A binder for this HTH arsR-type domain-containing protein has to solve a mixed chemical problem. The site is mostly helical, and its nonpolar patches lie among basic, acidic and amide side chains. Covering those patches displaces water, but any polar group buried along with them needs a new partner.

Target sequence: MSNNESPVTFTTPMLKAIANPLRRQILSTLSAMESARAADLAQALDIPANKVSFHLRELAKAQMIVEVPELARDKRDRVWKSAAEAYTTGEVGQREDDPSGVVMDAYLGQVVNDEQRRLQAAMHHGARHYSGEEAGEAKARLMSSDLMLTMDEMRELISRLEKVIPAFREDLKNGKIESSQPAEEREIWHVMTLLNAESLLNESHQGDRSPQNPK

Starting design, a 65-residue minibinder with three helices: MTWEELEKWYLDVEDRFLKVRDRLIEEGNDKRLKEATKRFKELEDWYMEQAAKKNGGLGNYSLEL

A model of the two together, with the target as the first chain:
């Protein structure tokens, strides 16, 4: 599952590489597929293979993907995988090659935007699905719970949650998950976990006393 | 500019650059290839500045394990 490695701290070249929304999507899709060829990604994303190849080269230059020669069918067959299973931003504002924090801020803003889009799409799907306007299986689930926790109890919860996806991925590899559906029906599912102290909502409201928008 | 408009603009610029890049490589025009690449990188920098402005400039979101 994990390669026995702590999360990799993003370098500025890495952040620049995934500031591009298509490269970010290609990397995410590759990670979900574990390994893939440019053609596999092109089909999965419905974009031209030559465009995928360009972006794979950019990701490789940033050391975010590596070749997997063991899976290649011949010398011209390039198979890729993500270079790391997890990334962290580290301490913001302490980066030598991004002293103004522009690249990091661009990345973080895009992550927020991406997750907001996903939430909106999930809510729109839910409205159509449960009203009967759209047939088929539900393609989104939102779950929330509230707990009274100390910081140590919250850290324990995080530790447990961090193990869930890796353990599930291992079980999938080992055939331990029963499915009546063939592998050809697999699609990419995005999993996001957010834990926050509710007091942040008050701090965010108070901090919103910034100067007026100039326009 | 909304996020959607900014991302669409950037992806359109990139798509046009890639077409020009492929043509210049085929023609062997190294000088124009370098010029086009430099211009695209300047547009990339501008895109990143616009994206950073939308973040509001206060993200300290570390995933420390």
């Amino acid at each position: 599952m994990s390669n026995n490695e702590s999360p990799v701290t993003f370098t500025t070249p890495m952040l620049k590489a995934i500031a591009n929304p298509l490269r970010r999507q290609i990397l995410s899709t590759l990670s979900a597929m574990e390994s893939a060829r440019a053609a596999d990604l092109a089909q999965a994303l419905d974009i031209p293979a030559n465009k995928v190849s360009f972006h794979l080269r950019e990701l490789a230059k940033a050391q975010m993907i590596v070749e997997v020669p063991e899976l290649a069918r011949d010398k011209r067959d390039r198979v890729w995988k993500s270079a790391a299973e997890a990334y962290t931003t580290g301490e913001v504002g302490q980066r030598e090659d991004d002293p103004s924090g522009v690249v990091m801020d661009a990345y973080l803003g895009q992550v927020v935007n991406d997750e907001q889009r996903r939430l909106q799409a999930a809510m729109h799907h839910g409205a159509r699905h449960y009203s009967g306007e759209e047939a088929g299986e539900a393609k989104a689930r939102l779950m929330s719970s509230d707990l009274m926790l100390t910081m140590d109890e919250m850290r324990e919860l995080i530790s447990r949650l961090e193990k869930v996806i890796p353990a599930f991925r291992e079980d999938l590899k080992n055939g331990k998950i029963e499915s009546s559906q063939p592998a050809e029906e697999r699609e990419i599912w995005h999993v996001m976990t957010l834990l926050n102290a509710e007091s942040l909502l008050n701090e965010s409201h108070q901090g919103d006393r910034s100067p007026q928008n100039p326009k | 500019m909304t996020w959607e408009e900014l991302e669409k603009w950037y992806l359109d610029v990139e798509d046009r650059f890639l077409k020009v890049r492929d043509r210049l490589i085929e023609e062997g025009n190294d000088k124009r290839l370098k010029e086009a690449t430099k211009r695209f990188k300047e547009l990339e920098d501008w895109y990143m500045e616009q994206a950073a402005k939308k973040n509001g400039g206060l993200g300290n979101y570390s995933l420390e394990l």

Every structure here, and every gain, loss or tie, is computed rather than measured.

## Trial 1

The L11F/A52Q/E64K change is predicted to hurt binding. In the starting design, binder Leu11 rests against target Pro21, binder Ala52 sits against target Val102, Asp105 and Ala106, and binder Glu64 grazes target Thr88. Larger side chains at 11 and 52 may crowd these contacts, but the variant has no reliable pose in which to check this.

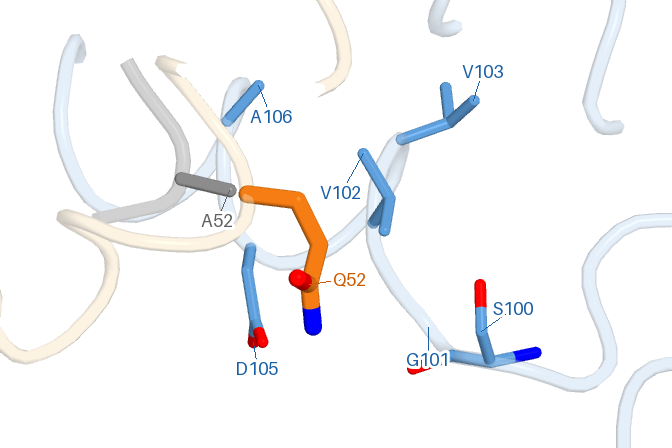
A52Q overlaid on the earlier pose near target Val102, Asp105 and Ala106, with the old side chain gray, the new one orange and target residues blue. Only one of the repeated predictions is pictured each time, with dashes for its possible hydrogen bonds; some don't hold up in repeat predictions, and the text doesn't count them.

## Trial 2

Under E14K/M48F/N55T, the interface is expected to weaken. Binder Glu14 hydrogen-bonds to target Asn20 and His55, and a lysine side chain cannot replace it as an acceptor. Binder Met48 lies against target Lys16, Ala19 and Ala106, where a rigid ring may fit poorly, and binder Asn55 hydrogen-bonds to target Asp105. The variant's placement is uncertain, and any of the substitutions could be responsible.

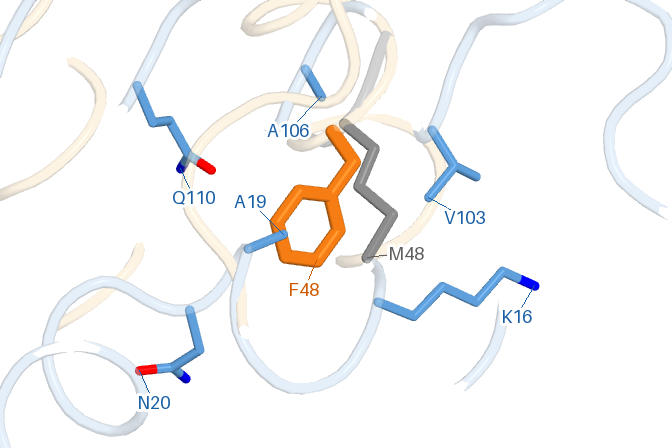
M48F overlaid on the earlier pose near target Lys16, Ala19 and Ala106.

## Trial 3

The predicted consequence of W3Q/G59N/Y61H is weakened binding. Binder Trp3 covers target Gly109, Gln110 and Asn113, while binder Gly59 and Tyr61 make only glancing contact. No dependable pose emerges, but losing a broad ring over the flat surface at a helical glycine is a plausible cost.

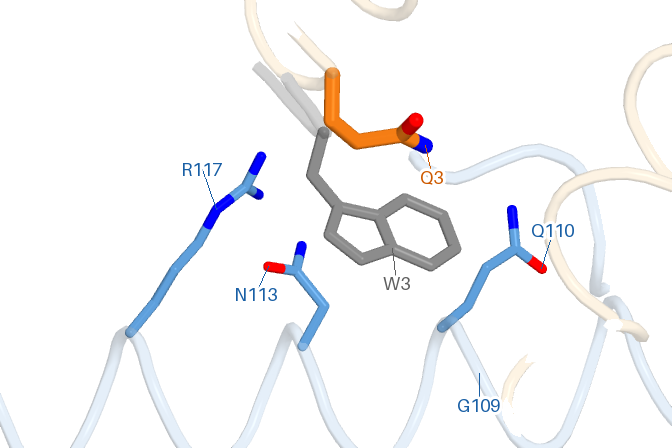
W3Q overlaid on the earlier pose near target Gly109, Gln110 and Asn113.

## Trial 4

For L11K/Y61W, the computed effect on binding is unfavorable. Lysine puts a charge where binder Leu11 meets the nonpolar ring of target Pro21, and tryptophan adds bulk where binder Tyr61 skims target Thr89, Val92 and Leu108. Either may be costly, though the new contacts cannot be established.

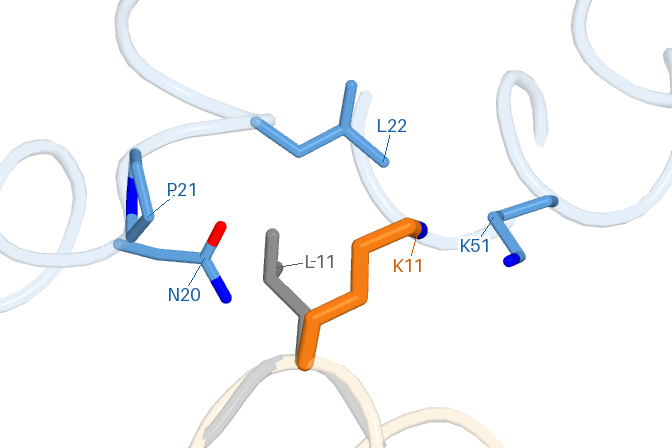
L11K overlaid on the earlier pose near target Pro21, Leu22 and Lys51.

## Trial 5

The E7K/Y10F/M48I change seems to hurt predicted binding. Binder Glu7 forms a salt bridge with target Arg117, so lysine could turn attraction into repulsion. The other substitutions remove the hydroxyl from binder Tyr10, beside target Asn20 and Pro21, and introduce branching at binder position 48. Without a trustworthy pose, the charge reversal is only a suspect.

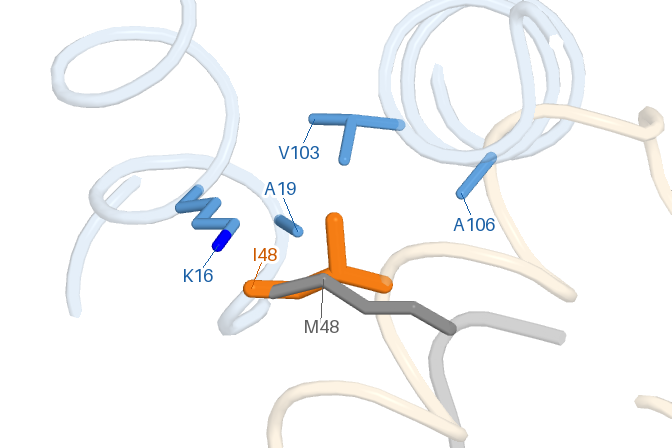
M48I overlaid on the earlier pose near target Lys16, Ala19, Val103 and Ala106.

## Trial 6

Under E7L/R21Q, the modelled interface becomes weaker. Leucine cannot keep the salt bridge from binder Glu7 to target Arg117, and glutamine shortens binder Arg21, which leans on target Phe54. Removing like charges near target Asp114 and Arg57 apparently does not compensate, although the variant's pose is unresolved.

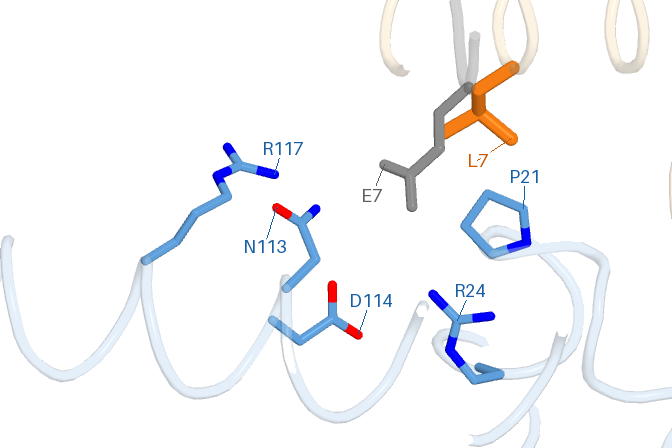
E7L with target Pro21, Arg24, Asp114 and Arg117.

## Trial 7

The expected consequence of L63S/L65I is weakened binding. Both positions lie in the binder's tail, where Leu63 only brushes target Thr89 and binder Leu65 has no lasting partner. The variant cannot be placed reliably, and these sparse contacts do not explain the loss.

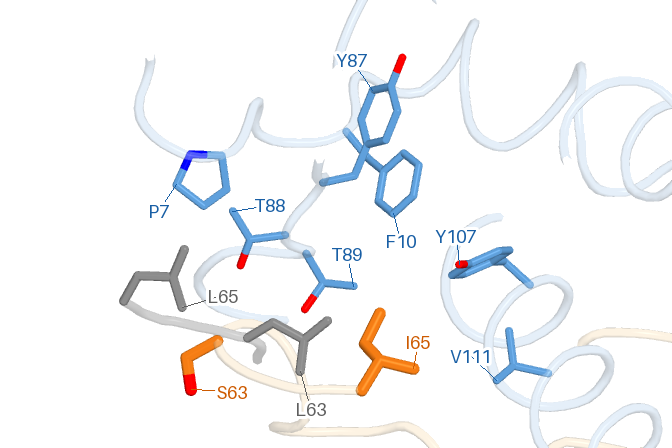
L65I and L63S overlaid on the earlier pose near target Tyr87, Thr89 and Tyr107.

## Trial 8

For N55M/Y61V/L63Q, the predicted effect on binding is unfavorable. Binder Asn55, in helix 3, lies against target Asp105, Leu108 and Gly109, and methionine gives up its hydrogen-bonding amide. Binder Tyr61 and Leu63 are peripheral. With no credible new pose, the cause stays open.

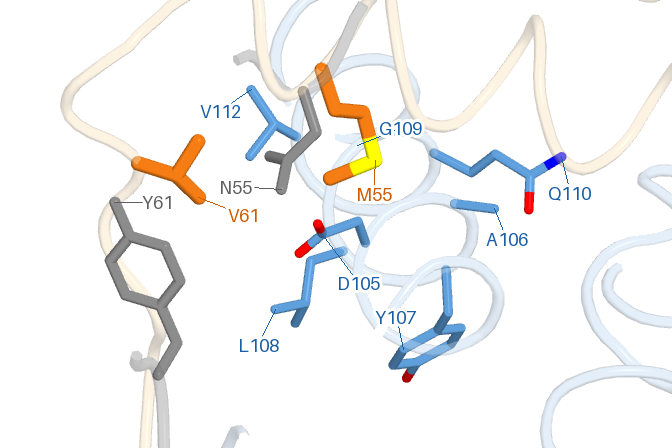
N55M and Y61V overlaid on the earlier pose near target Asp105, Leu108 and Gly109.

## Trial 9

The R21Q/Y47L/Y61T change seems to do essentially nothing to predicted binding. The binder adopts a different pose, in which position 21 no longer meets target Phe54 and position 47 loses its hydrogen bond to target Gln110. Binder Thr61 instead hydrogen-bonds to the backbone of target Ser144, perhaps offsetting those losses. The substitutions are not kept.

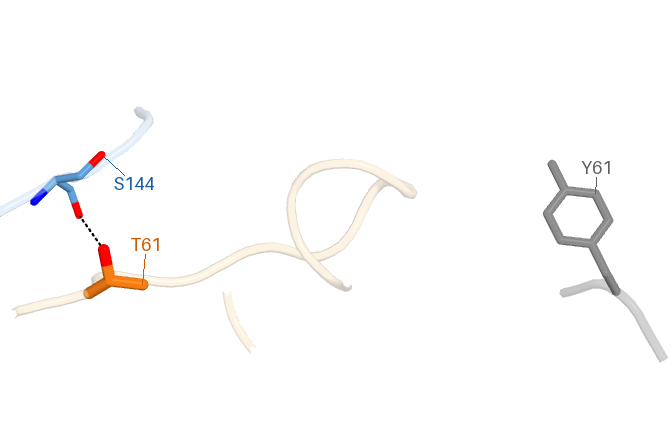
Y61T beside target Ser144, with the old binder overlaid on the new pose.

## Trial 10

Under L11P/Y47H/L63M, the interface is predicted to weaken. Proline lacks a backbone amide hydrogen and may distort binder helix 1 where it meets target Pro21. Histidine may also be too short to reach target Gln110 as binder Tyr47 does. No firm pose is available to test either idea.

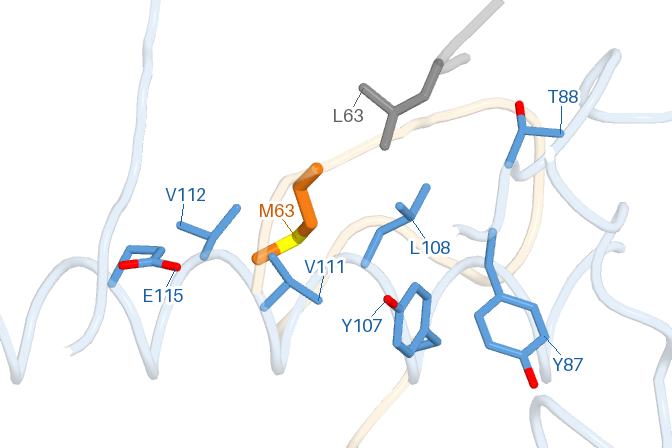
L63M overlaid on the earlier pose near target Tyr87, Leu108 and Val111.

## Trial 11

The computed consequence of E4D/E7Q/G59D is weakened binding. Near target Arg117, binder Glu4 is shortened and binder Glu7 loses the charge behind its salt bridge. Replacing binder Gly59 adds an acid near target Asp105. Poorer charge matching is a reasonable inference, though the new geometry is uncertain.

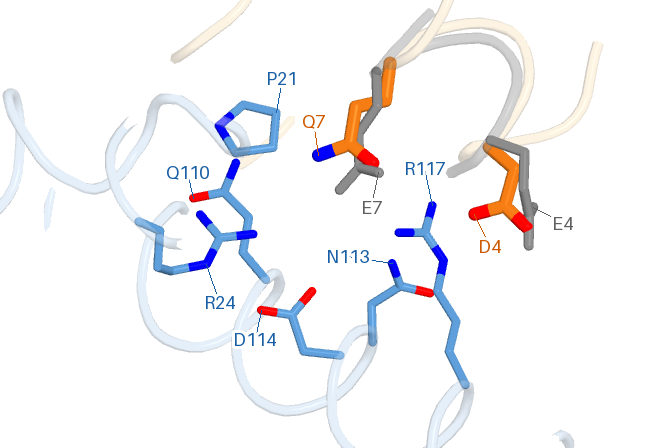
E7Q and E4D overlaid on the earlier pose near target Arg24, Asp114 and Arg117.

## Trial 12

For A52V/L63Q, the modelled effect on binding is unfavorable. As in trial 1, binder Ala52 is enlarged and no convincing pose results, suggesting little room against target Val102, Asp105 and Ala106. However, the tail substitution L63Q also appears in unfavorable trial 8, so valine cannot take the blame alone.

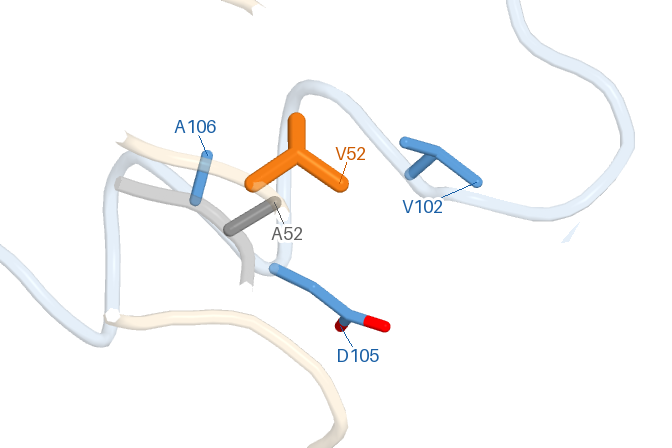
A52V with target Val102, Asp105 and Ala106.

## Trial 13

The L18F/M48I change is predicted to help binding greatly. Binder Leu18 contacts only target Phe54, whereas phenylalanine also reaches target Lys51. At binder position 48, isoleucine keeps target Lys16 and Ala19 and trades Ala106 for Val103.

An aromatic ring suits both a neighboring ring and the long side chain of lysine, while compact isoleucine may fit well among small aliphatic groups. Neither substitution is tested alone, and M48I also occurs in unfavorable trial 5, so its companions matter. Both are carried forward in the best design so far.

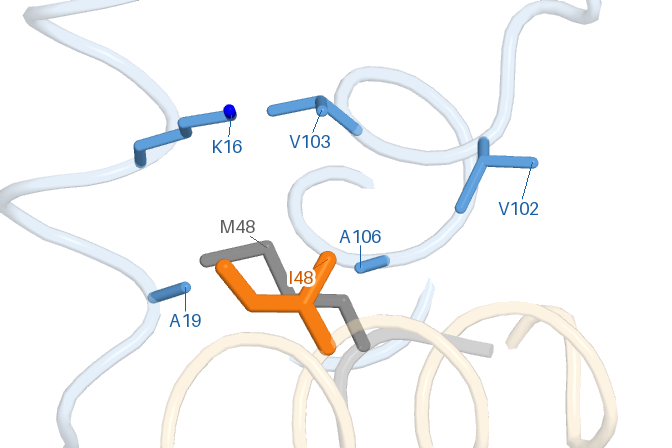
M48I with target Lys16, Ala19, Val103 and Ala106.

## Trial 14

Under K31E/K41H/A51L, the interface is expected to become stronger. In helix 2, binder Lys41 forms a salt bridge with target Glu58 but lies near target Lys61. Histidine, mostly neutral, hydrogen-bonds to the same glutamate and probably eases the repulsion. Replacing binder Ala51 with leucine extends its contact from target Ala106 to Gln110, while binder position 31 has no stable contact before or after.

Elsewhere, binder Leu11 regains target Pro21, a contact lost in trial 13, and binder Phe18 reaches target His55, while binder Tyr47 loses target Pro21 and Gln110. All three substitutions join the best design so far.

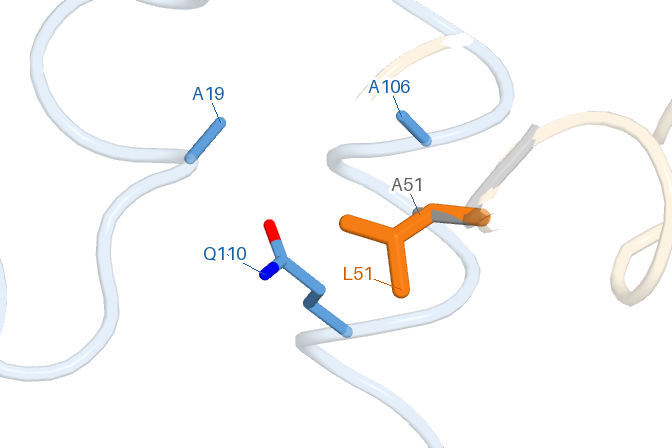
A51L with target Ala19, Ala106 and Gln110.

## Trial 15

The predicted consequence of W3F/E7K/D22E is greatly weakened binding. In the best design so far, binder Glu7 forms salt bridges with target Arg24 and Arg117. Lysine keeps the contact with target Pro21 but loses the bridges and brings a positive charge near target Arg117, a likely cost.

The smaller ring at binder position 3 also loses target Gly109 and Gln110, retaining Asn113, and binder Tyr10 no longer packs against target Asn20. Binder Glu22 preserves the hydrogen bond to target Asn50 and adds packing there.

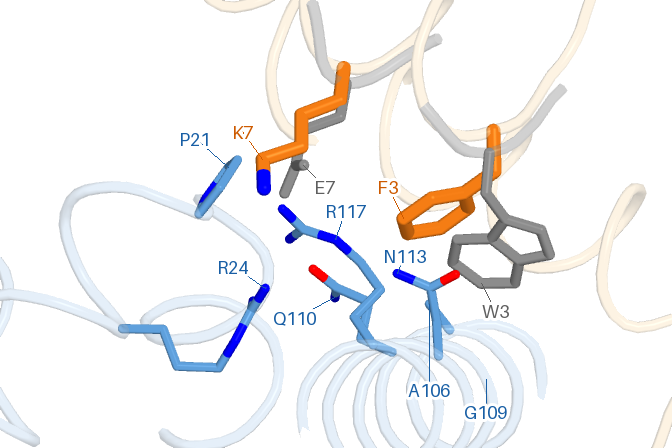
W3F and E7K with target Pro21, Arg24, Asn113 and Arg117.

## Trial 16

For E7M/R21F/G57S, the computed effect on binding is about neutral. Binder Met7 stays against target Pro21 without the salt bridges. Binder Phe21 keeps target Phe54 while removing a like charge near target Arg57, and binder Ser57 loses glycine's faint contact with target Asp105. Gains and losses may cancel, so an acid at position 7 appears dispensable in this combination. The best design so far is unchanged.

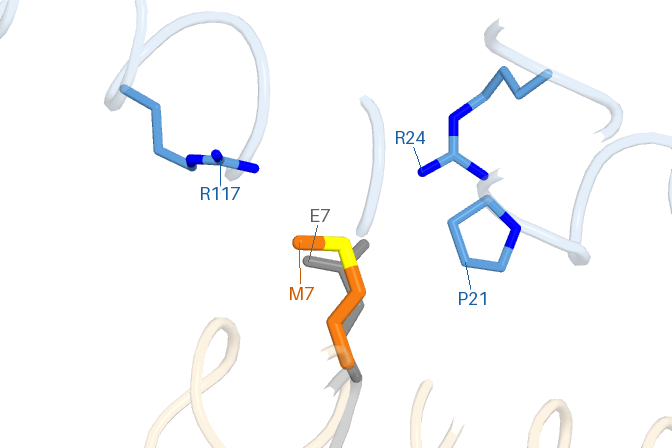
E7M with target Pro21, Arg24 and Arg117.

## Trial 17

The W3F/Y10F/N55D change seems to help predicted binding. Binder Phe3 here covers target Gly109, Gln110 and Asn113, as tryptophan does. Binder Phe10 gives up tyrosine's hydrogen bond to target Asn20 but still rests on that residue and target Pro21. Binder Asp55 loses asparagine's contacts with target Asp105 and Gly109.

These local changes do not explain the gain. It may come from shifts elsewhere, as binder Tyr47 returns to target Pro21 and binder Tyr61 meets target Val112. All three substitutions are kept. Since W3F and Y10F are tolerated here, E7K becomes the likelier culprit in trials 5 and 15.

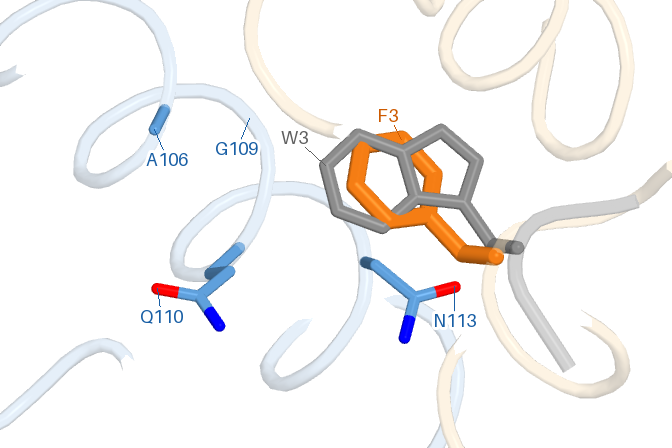
W3F with target Ala106, Gly109, Gln110 and Asn113.

## What the target asks of a binder

The best design overall comes from trial 17. It carries W3F/Y10F/L18F/K31E/K41H/M48I/A51L/N55D and is predicted to bind far better than the start.

Final sequence: MTFEELEKWFLDVEDRFFKVRDRLIEEGNDERLKEATKRFHELEDWYIEQLAKKDGGLGNYSLEL

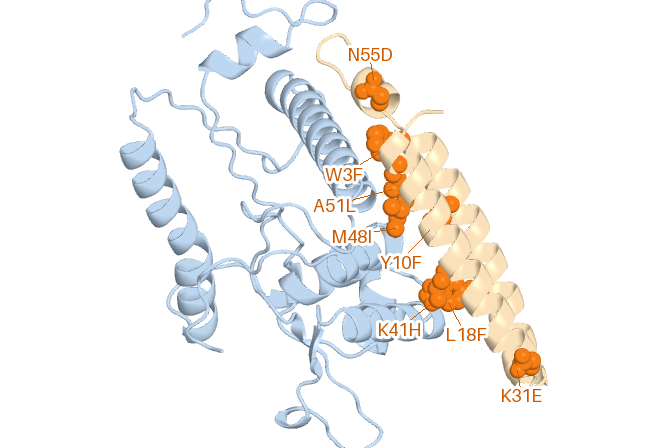
The final complex, with the target pale blue, the binder pale orange and side chains that differ from the start as orange spheres.

Because every trial combines substitutions, preferences at single positions remain inferences. On binder helix 1, the predictions favor aromatic rings at position 3 over target Gly109, Gln110 and Asn113, at 10 against target Asn20 and Pro21, and at 18 among target Lys51, Phe54 and His55. Binder Phe17 and Phe40 also surround target Phe54, and binder Leu11 and Tyr47 meet target Pro21. On helix 2 they favor aliphatic side chains: binder Ile48 against target Lys16, Ala19 and Val103, binder Leu51 against target Ala106 and Gln110, and a small binder Ala52 against target Val102. From helix 3, binder Leu58 and Tyr61 cover target Val112.

Around this packing, the predictions favor matched polar partners. Binder acids Glu7, Asp15 and Glu44 pair with target Arg24, Lys51 and Arg23, respectively. Binder Glu14 hydrogen-bonds to target Asn20 and His55, binder Asp22 does so to target Asn50, and binder His41 lies against target Glu58. Variants with lysine at binder position 7 or 14, glutamine at 3, a charged, aromatic or helix-breaking residue at 11, or extra bulk at 52 all fare worse, so these are the choices the predictions suggest avoiding.